The binding site on this bacterial MafI family immunity protein posed a problem of charge and shape. Its largely helical surface carried many glutamates, interspersed with a few aromatic and aliphatic side chains, so a partner had to cover nonpolar patches while accommodating the carboxylates around them.

Target sequence: MTFDYRKLEEDLTQLLAAMTSLAPSEVSEVREFLAAGEYGVAFETLCGIIKEESKPVPKDVRRKIRELAERMKIDPTWWAGISNGE

Starting binder sequence: MEERELVRKFFREATEGVYEILERYLENGLLSEPRELLEKIETYAFKKLSKLYGDFSFRESFETEEERREKFLKLIIKRLKNIVKRFLRKHER

A model of the two together, with the target as the first chain:
């Protein structure tokens, strides 16, 4: 299988749960795209909210963001600024 | 396949466009009129996304596919409007 959308949905759900600094309305924004099957847009929305609201991102979550972004081939403009923080 | 890539490219460009509009409005002291700004953003997003779906010739889609596209368009517009609302909240001084 060249791409496993079920595994991707699971990984994105776990990533969203690991972002404990998100407000409930922000979580809902991302979940709406996940429910619509738009996993790339869901991920990009999460990255956008992190930057817009200056959310702290733990080191292990930053690594997961980079891993998922590379698997989904997300434009680095969305995630590179997040993954470069320490 | 090509559709997903085009949608994500378009979503990125639309999002960046909103950031640019907001920054321009902030620089020019225009954030005092949030209703007009939200309407401008909604019109911009609707126009851009309608062009994308027209370019894919979705006119011949099944009814369920049309409903899915409409729901997705509404979610994108909602997302872009939330960018505006958060930006306005941050500069409400």
């Amino acid at each position: 299988m060249t791409f496993d959308y079920r595994k991707l949905e699971e990984d994105l759900t776990q990533l969203l749960a690991a972002m404990t600094s998100l407000a409930p309305s922000e979580v809902s924004e991302v979940r709406e795209f996940l429910a619509a099957g738009e996993y790339g847009v869901a991920f990009e929305t999460l990255c956008g909210i992190i930057k817009e609201e200056s959310k702290p991102v733990p080191k292990d979550v930053r690594r997961k963001i980079r891993e998922l972004a590379e698997r989904m081939k997300i434009d680095p403009t969305w995630w590179a600024g997040i993954s470069n923080g320490e | 396949m090509e559709e997903r890539e085009l949608v994500r490219k378009f979503f990125r460009e639309a999002t960046e466009g909103v950031y640019e509009i907001l920054e321009r409005y902030l620089e020019n002291g225009l954030l005092s009129e949030p209703r007009e700004l939200l309407e401008k953003i909604e019109t911009y997003a609707f126009k851009k996304l309608s062009k994308l779906y027209g370019d894919f010739s979705f006119r011949e889609s099944f009814e369920t596919e049309e409903e899915r596209r409409e729901k997705f368009l509404k979610l994108i517009i909602k997302r872009l409007k939330n960018i505006v609302k958060r930006f306005l909240r941050k500069h409400e001084r």

The binder was a 93-residue miniprotein that met the target through helices 1 and 3. Each variant was built on the working design, the best binder up to that point, and compared with it; all replacements were in the binder. Structures and binding effects alike were computed, and none was tested experimentally.

## Variant 1

The binder bearing F11->L/E16->R/R86->Y was predicted to fall far short of the starting design. No reliable pose emerged. F11 in helix 1 had rested against target V41, E44 and W78, while E16 only grazed target T77. R86 in helix 3 had formed salt bridges with target E26 and E29. Losing the aromatic ring or the arginine's charge may have been responsible.

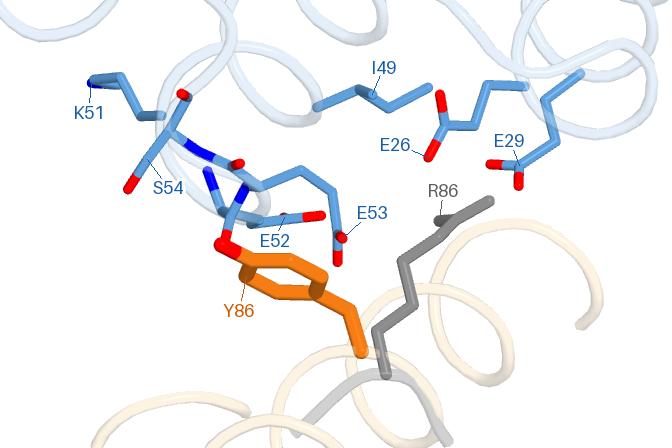
R86->Y overlaid on the earlier pose near target E26, E29 and E53, with the old side chain gray, the new one orange and target residues blue. The close-ups each come from a single predicted structure, whose polar contacts are dashed; a bond that most other predictions lack is treated as absent in the text.

## Variant 2

With V7->I/F72->V applied, predicted binding rose, and this became the working design. The longer I7 just reached target E38. In helix 3, V72 kept contact with E38 but gave up the phenylalanine's packing against target F33 and V41. Binder R4 and R68 gained hydrogen bonds to the target backbone at G37 and A36, suggesting that the smaller residue allowed a closer fit there.

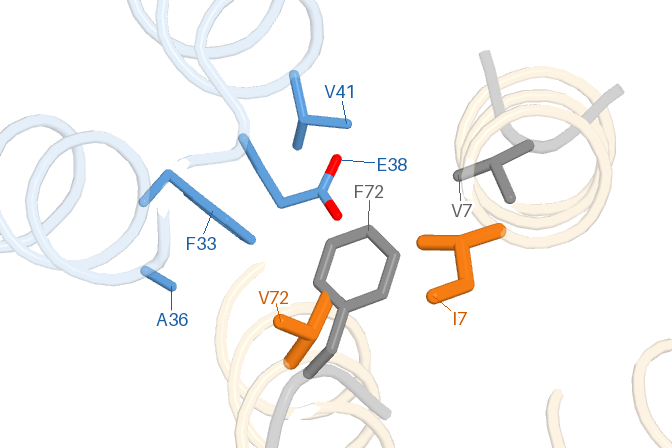
F72->V and V7->I beside target F33, A36, E38 and V41.

## Variant 3

R8->D/L75->M/K78->R/R89->M yielded a binder expected to grip the target far less firmly. Its placement was uncertain. R8, K78 and R89 had paired with target E44, E32 and E53, respectively, and L75 had covered target E32 and F33. Reversing the charge facing E44 was a plausible cause, perhaps compounded by neutralizing position 89.

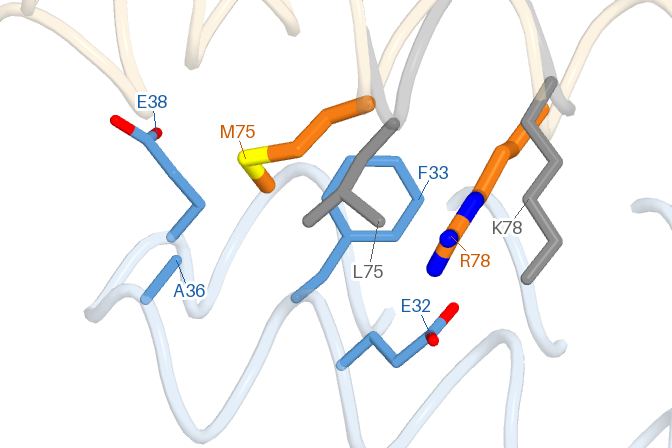
K78->R and L75->M overlaid on the earlier pose near target E32 and F33.

## Variant 4

Variant R4->K/R12->K/E92->L was classed as enhancing predicted affinity and was carried forward. K4 kept the salt bridge to target E38 but lost the hydrogen bond to G37. K12 left target E44 for D75 while staying against W78, and loop residue 92 made no lasting contact. Binder R79 regained a salt bridge to target E29, although other bridges disappeared, leaving the source of the gain unclear.

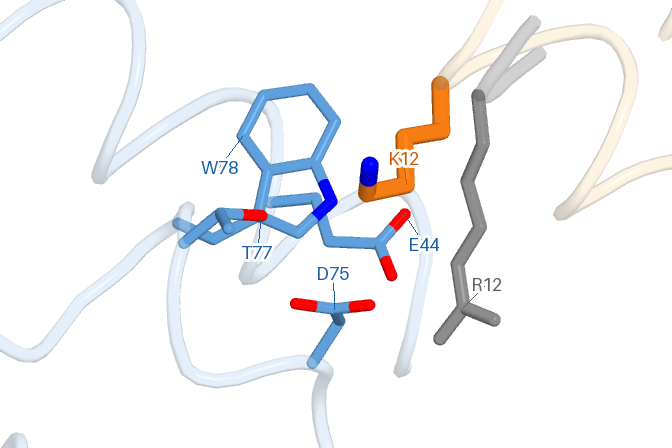
R12->K among target E44, D75, T77 and W78.

## Variant 5

Following E2->K/Y19->K/I83->M, modeled binding was reduced. Y19 had both hydrogen-bonded to and packed against target E52, whereas K19 made no stable contact despite its complementary charge. M83 still touched E52, and position 2 stayed off the interface. Binder K12 also lost its packing against target D75 and W78.

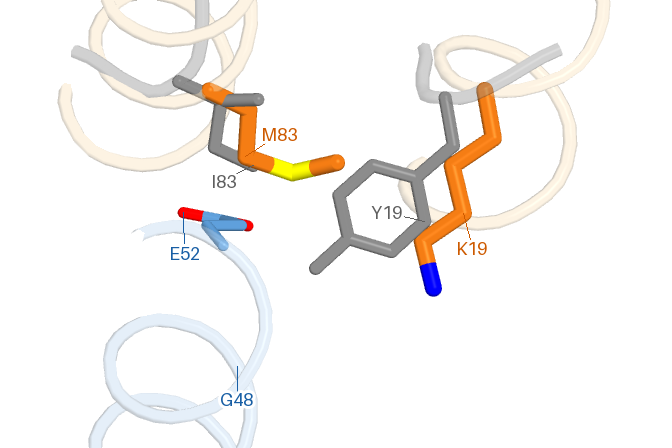
Y19->K and I83->M near target G48 and E52.

## Variant 6

The binder bearing A14->I/Y44->F was predicted to perform like the working design, which was retained. Neither position, in helices 1 and 2, contacted the target before or after. Hydrogen bonds gained from binder K4 and R8 to the target backbone may have offset small losses elsewhere.

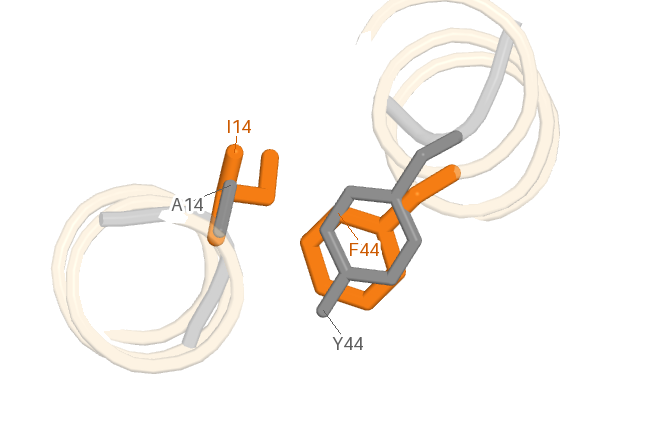
A14->I and Y44->F, with no target residue close enough to be drawn.

## Variant 7

With R8->Q/F11->L/R79->K applied, predicted binding fell sharply. No dependable complex was obtained. Glutamine removed the charge facing target E44, and leucine replaced the ring lying against V41, T45 and W78. R79 had bridged target E29 and E52 while packing on F33 and T45, an arrangement that lysine, lacking the broad guanidinium group, might not reproduce.

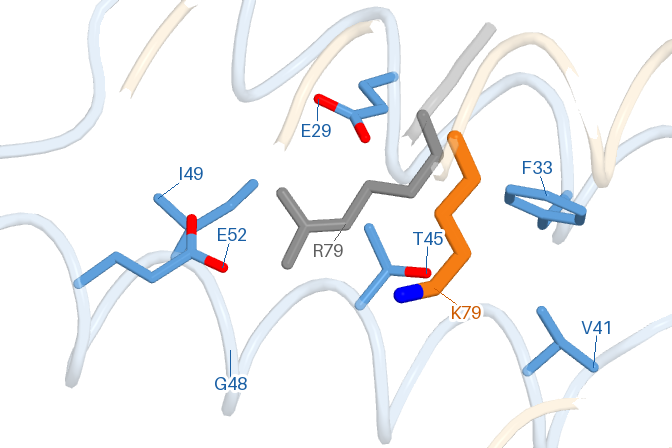
R79->K among target E29, F33, T45 and E52.

## Variant 8

A45->G/I83->M yielded a binder expected to hold the target less firmly. M83 only brushed target E52, against which isoleucine had packed. Position 45 made no target contact, but glycine could have loosened helix 2. I83->M had also appeared in variant 5, although neither variant isolated it.

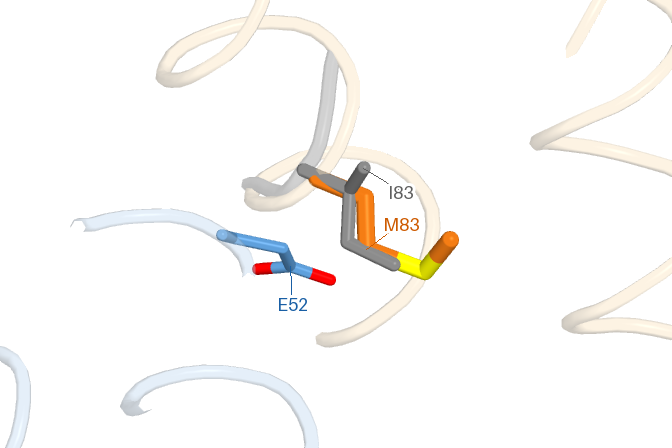
I83->M beside target E52.

## Variant 9

Variant K78->R/R79->N/N82->Y was classed as greatly lowering predicted affinity. R78 preserved the salt bridge to target E32, while Y82 lay against E29 without the asparagine's hydrogen bond. The short, neutral N79 hydrogen-bonded to target E29 and touched F33, but both of the arginine's salt bridges were gone. Binder Y19 and I83 also lost their packing on target E52, suggesting that this side of the interface had loosened.

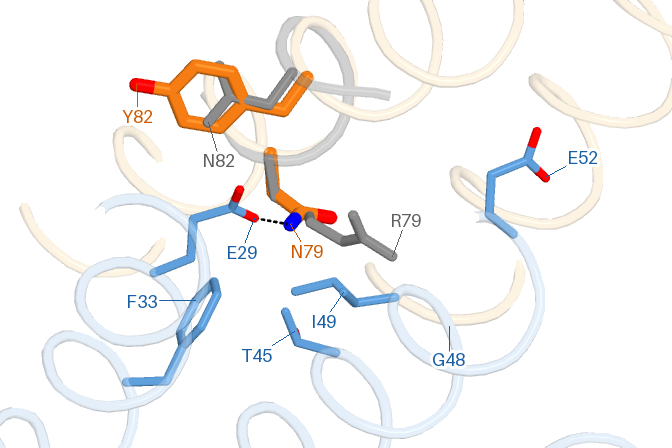
R79->N and N82->Y near target E29, F33 and E52.

## Variant 10

Following R8->K/R79->P/R86->W, modeled binding was greatly reduced. The binder found no convincing pose. Lysine kept the charge facing target E44, but the other replacements removed both arginines paired with target E29. Proline, which lacks a backbone amide hydrogen, probably also distorted helix 3.

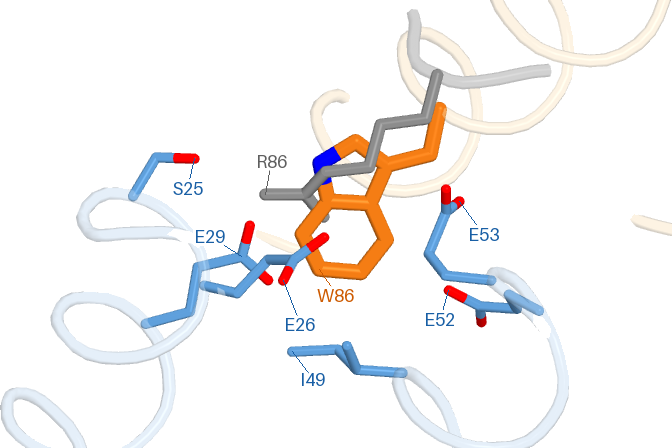
R86->W overlaid on the earlier pose near target S25, E29 and E53.

## Variant 11

The binder bearing Y19->F/L75->M/I76->L was predicted to underperform the working design. Without its hydroxyl, F19 could not hydrogen-bond to target E52 and scarcely reached it. M75 kept target E32 and F33 and added A36, while L76 remained on F33. With that packing preserved, the visible losses centered on target E52, which binder I83 also left.

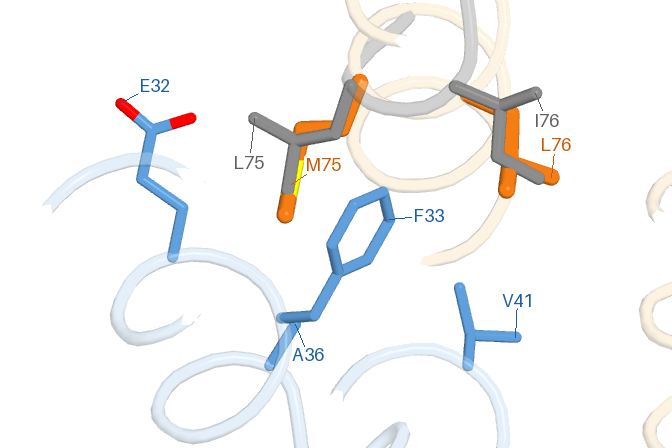
L75->M and I76->L beside target E32, F33, A36 and V41.

## Variant 12

With F10->Y/A14->I/P34->V/D55->E applied, predicted binding rose, and this became the working design. None of these positions contacted the target, so the benefit was presumably indirect, perhaps through the packing or stability of helices 1 and 2. Binder I7 settled against target E38, and K4 and R8 gained hydrogen bonds to the target backbone, while a few other contacts lapsed.

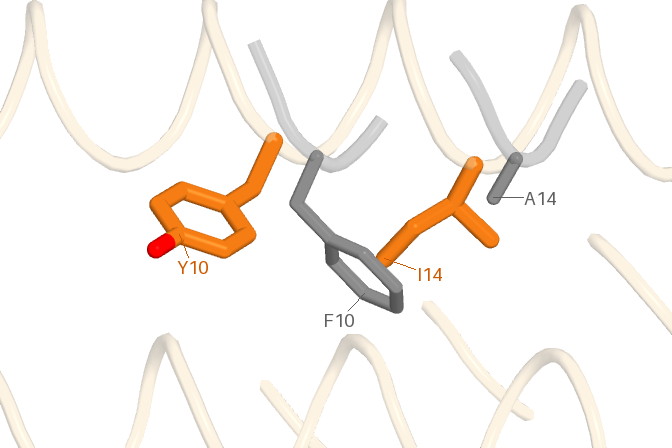
F10->Y and A14->I, with no target residue near enough to appear.

## Variant 13

R8->E/F11->I/L75->K/R86->L yielded a binder expected to grip far less firmly. It could not be placed reliably. R8 had bound target E44 and the backbone of M72 and K73, roles that glutamate could not fill. The other replacements removed the ring against target W78, put a charge beside F33 and eliminated salt bridges to E29 and E52; any could have contributed.

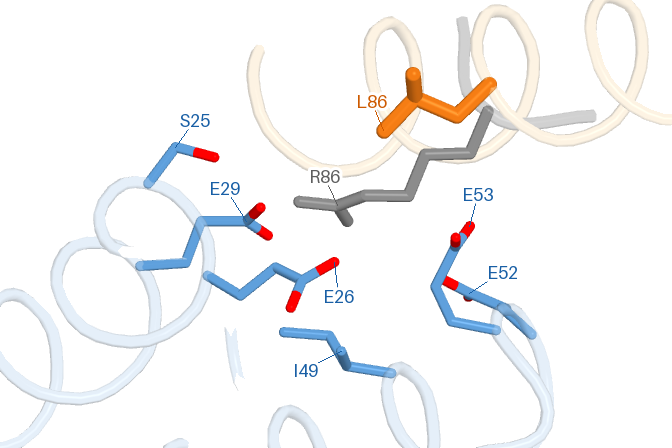
R86->L overlaid on the earlier pose near target E29, E52 and E53.

## Variant 14

Variant F11->Y/Y19->Q/N82->E was classed as roughly preserving predicted affinity and was not adopted. Y11 kept the ring's packing and added a hydrogen bond to target T45. Q19 lost contact with target E52, and E82 replaced a hydrogen bond to E29 with a nearby like charge. These effects may have canceled, or each may have been small.

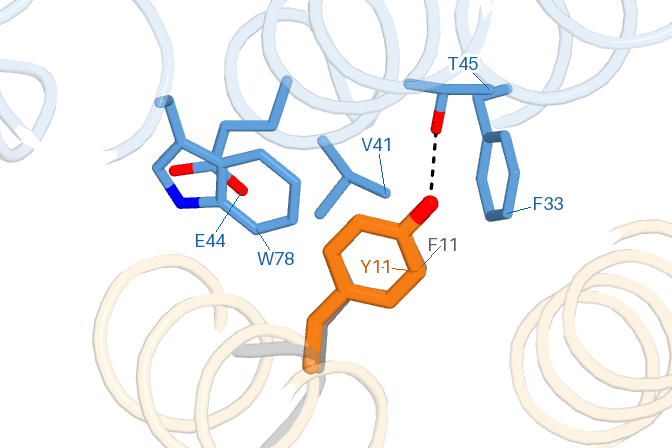
F11->Y among target V41, E44, T45 and W78.

## Variant 15

Following T15->L/R68->Y/K90->H, modeled binding was reduced. L15 stayed against target W78, and H90 kept its hydrogen bond to the E52 backbone while adding one to E53. Y68, however, offered only a hydrogen bond to target E38, where arginine had supplied a salt bridge and bound the A36 backbone. That exchange was a possible cause.

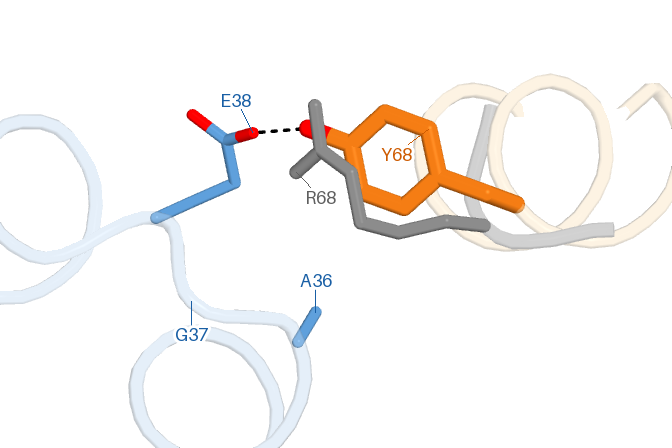
R68->Y beside target A36, G37 and E38.

## Variant 16

The binder bearing E33->N/R59->I/T64->E/K74->E was predicted to perform about as well as the working design, which was kept. These loop and helix 3 positions had no lasting target contacts in either form. The added negative charge was apparently tolerated because it lay away from the target's carboxylates.

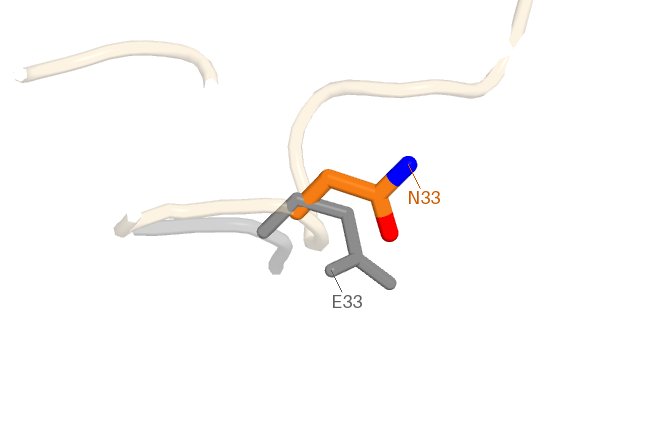
E33->N, with no target residue within drawing range.

## Variant 17

With F11->Y/V72->Y/L75->M/R89->F applied, predicted binding fell. Y11 again hydrogen-bonded to target T45, M75 again reached A36, and Y72 hydrogen-bonded to E38. However, F89 lost the salt bridge to target E53, and binder I7 and R68 lost contacts with target E38 and A36. Restoring a bulky ring at position 72 may have crowded that region.

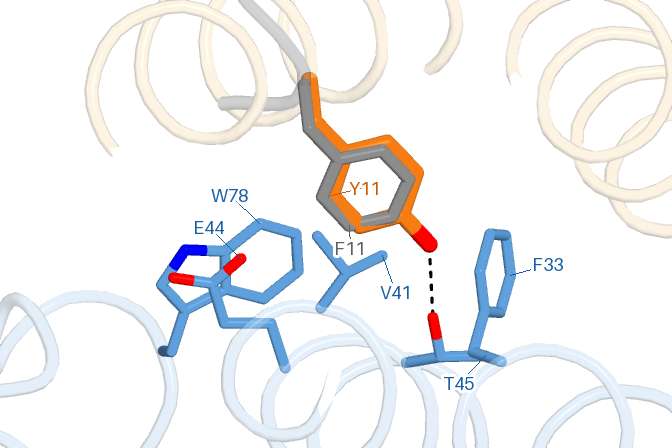
F11->Y near target F33, V41, T45 and W78.

## Final design and site requirements

Variant 12, which included the replacements of variants 2 and 4, was the best design. It was predicted to bind far better than the starting binder, with a confidently modeled interface.

Final binder sequence: MEEKELIRKYFKEITEGVYEILERYLENGLLSEVRELLEKIETYAFKKLSKLYGEFSFRESFETEEERREKVLKLIIKRLKNIVKRFLRKHLR

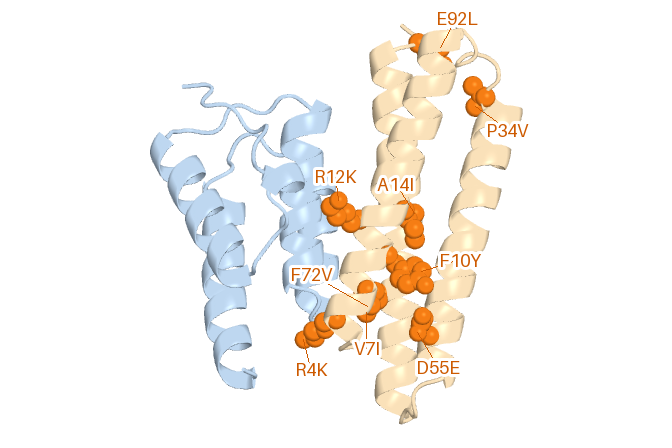
The final complex, with the target pale blue, the binder pale orange and side chains differing from the start as orange spheres.

The predictions favored long, basic side chains arranged around a compact nonpolar patch. Binder R8 engaged target E44, and R79 and R86 engaged target E29 and E52. Every variant that replaced one of these arginines fared far worse, although always alongside other replacements. Binder R68, K78, R89 and K12 added salt bridges to target E38, E32, E53 and D75, respectively.

Position 11 appeared to need an aromatic ring, phenylalanine or possibly tyrosine, against target V41 and W78. Aliphatic L75 and I76 covered target F33, and the smaller valine was preferred at position 72. Tyrosine at position 19 suited target E52, though it did not seem indispensable. The models argued against neutral or acidic residues in place of the central arginines, aliphatic residues at position 11, methionine at position 83, and glycine or proline within the helices.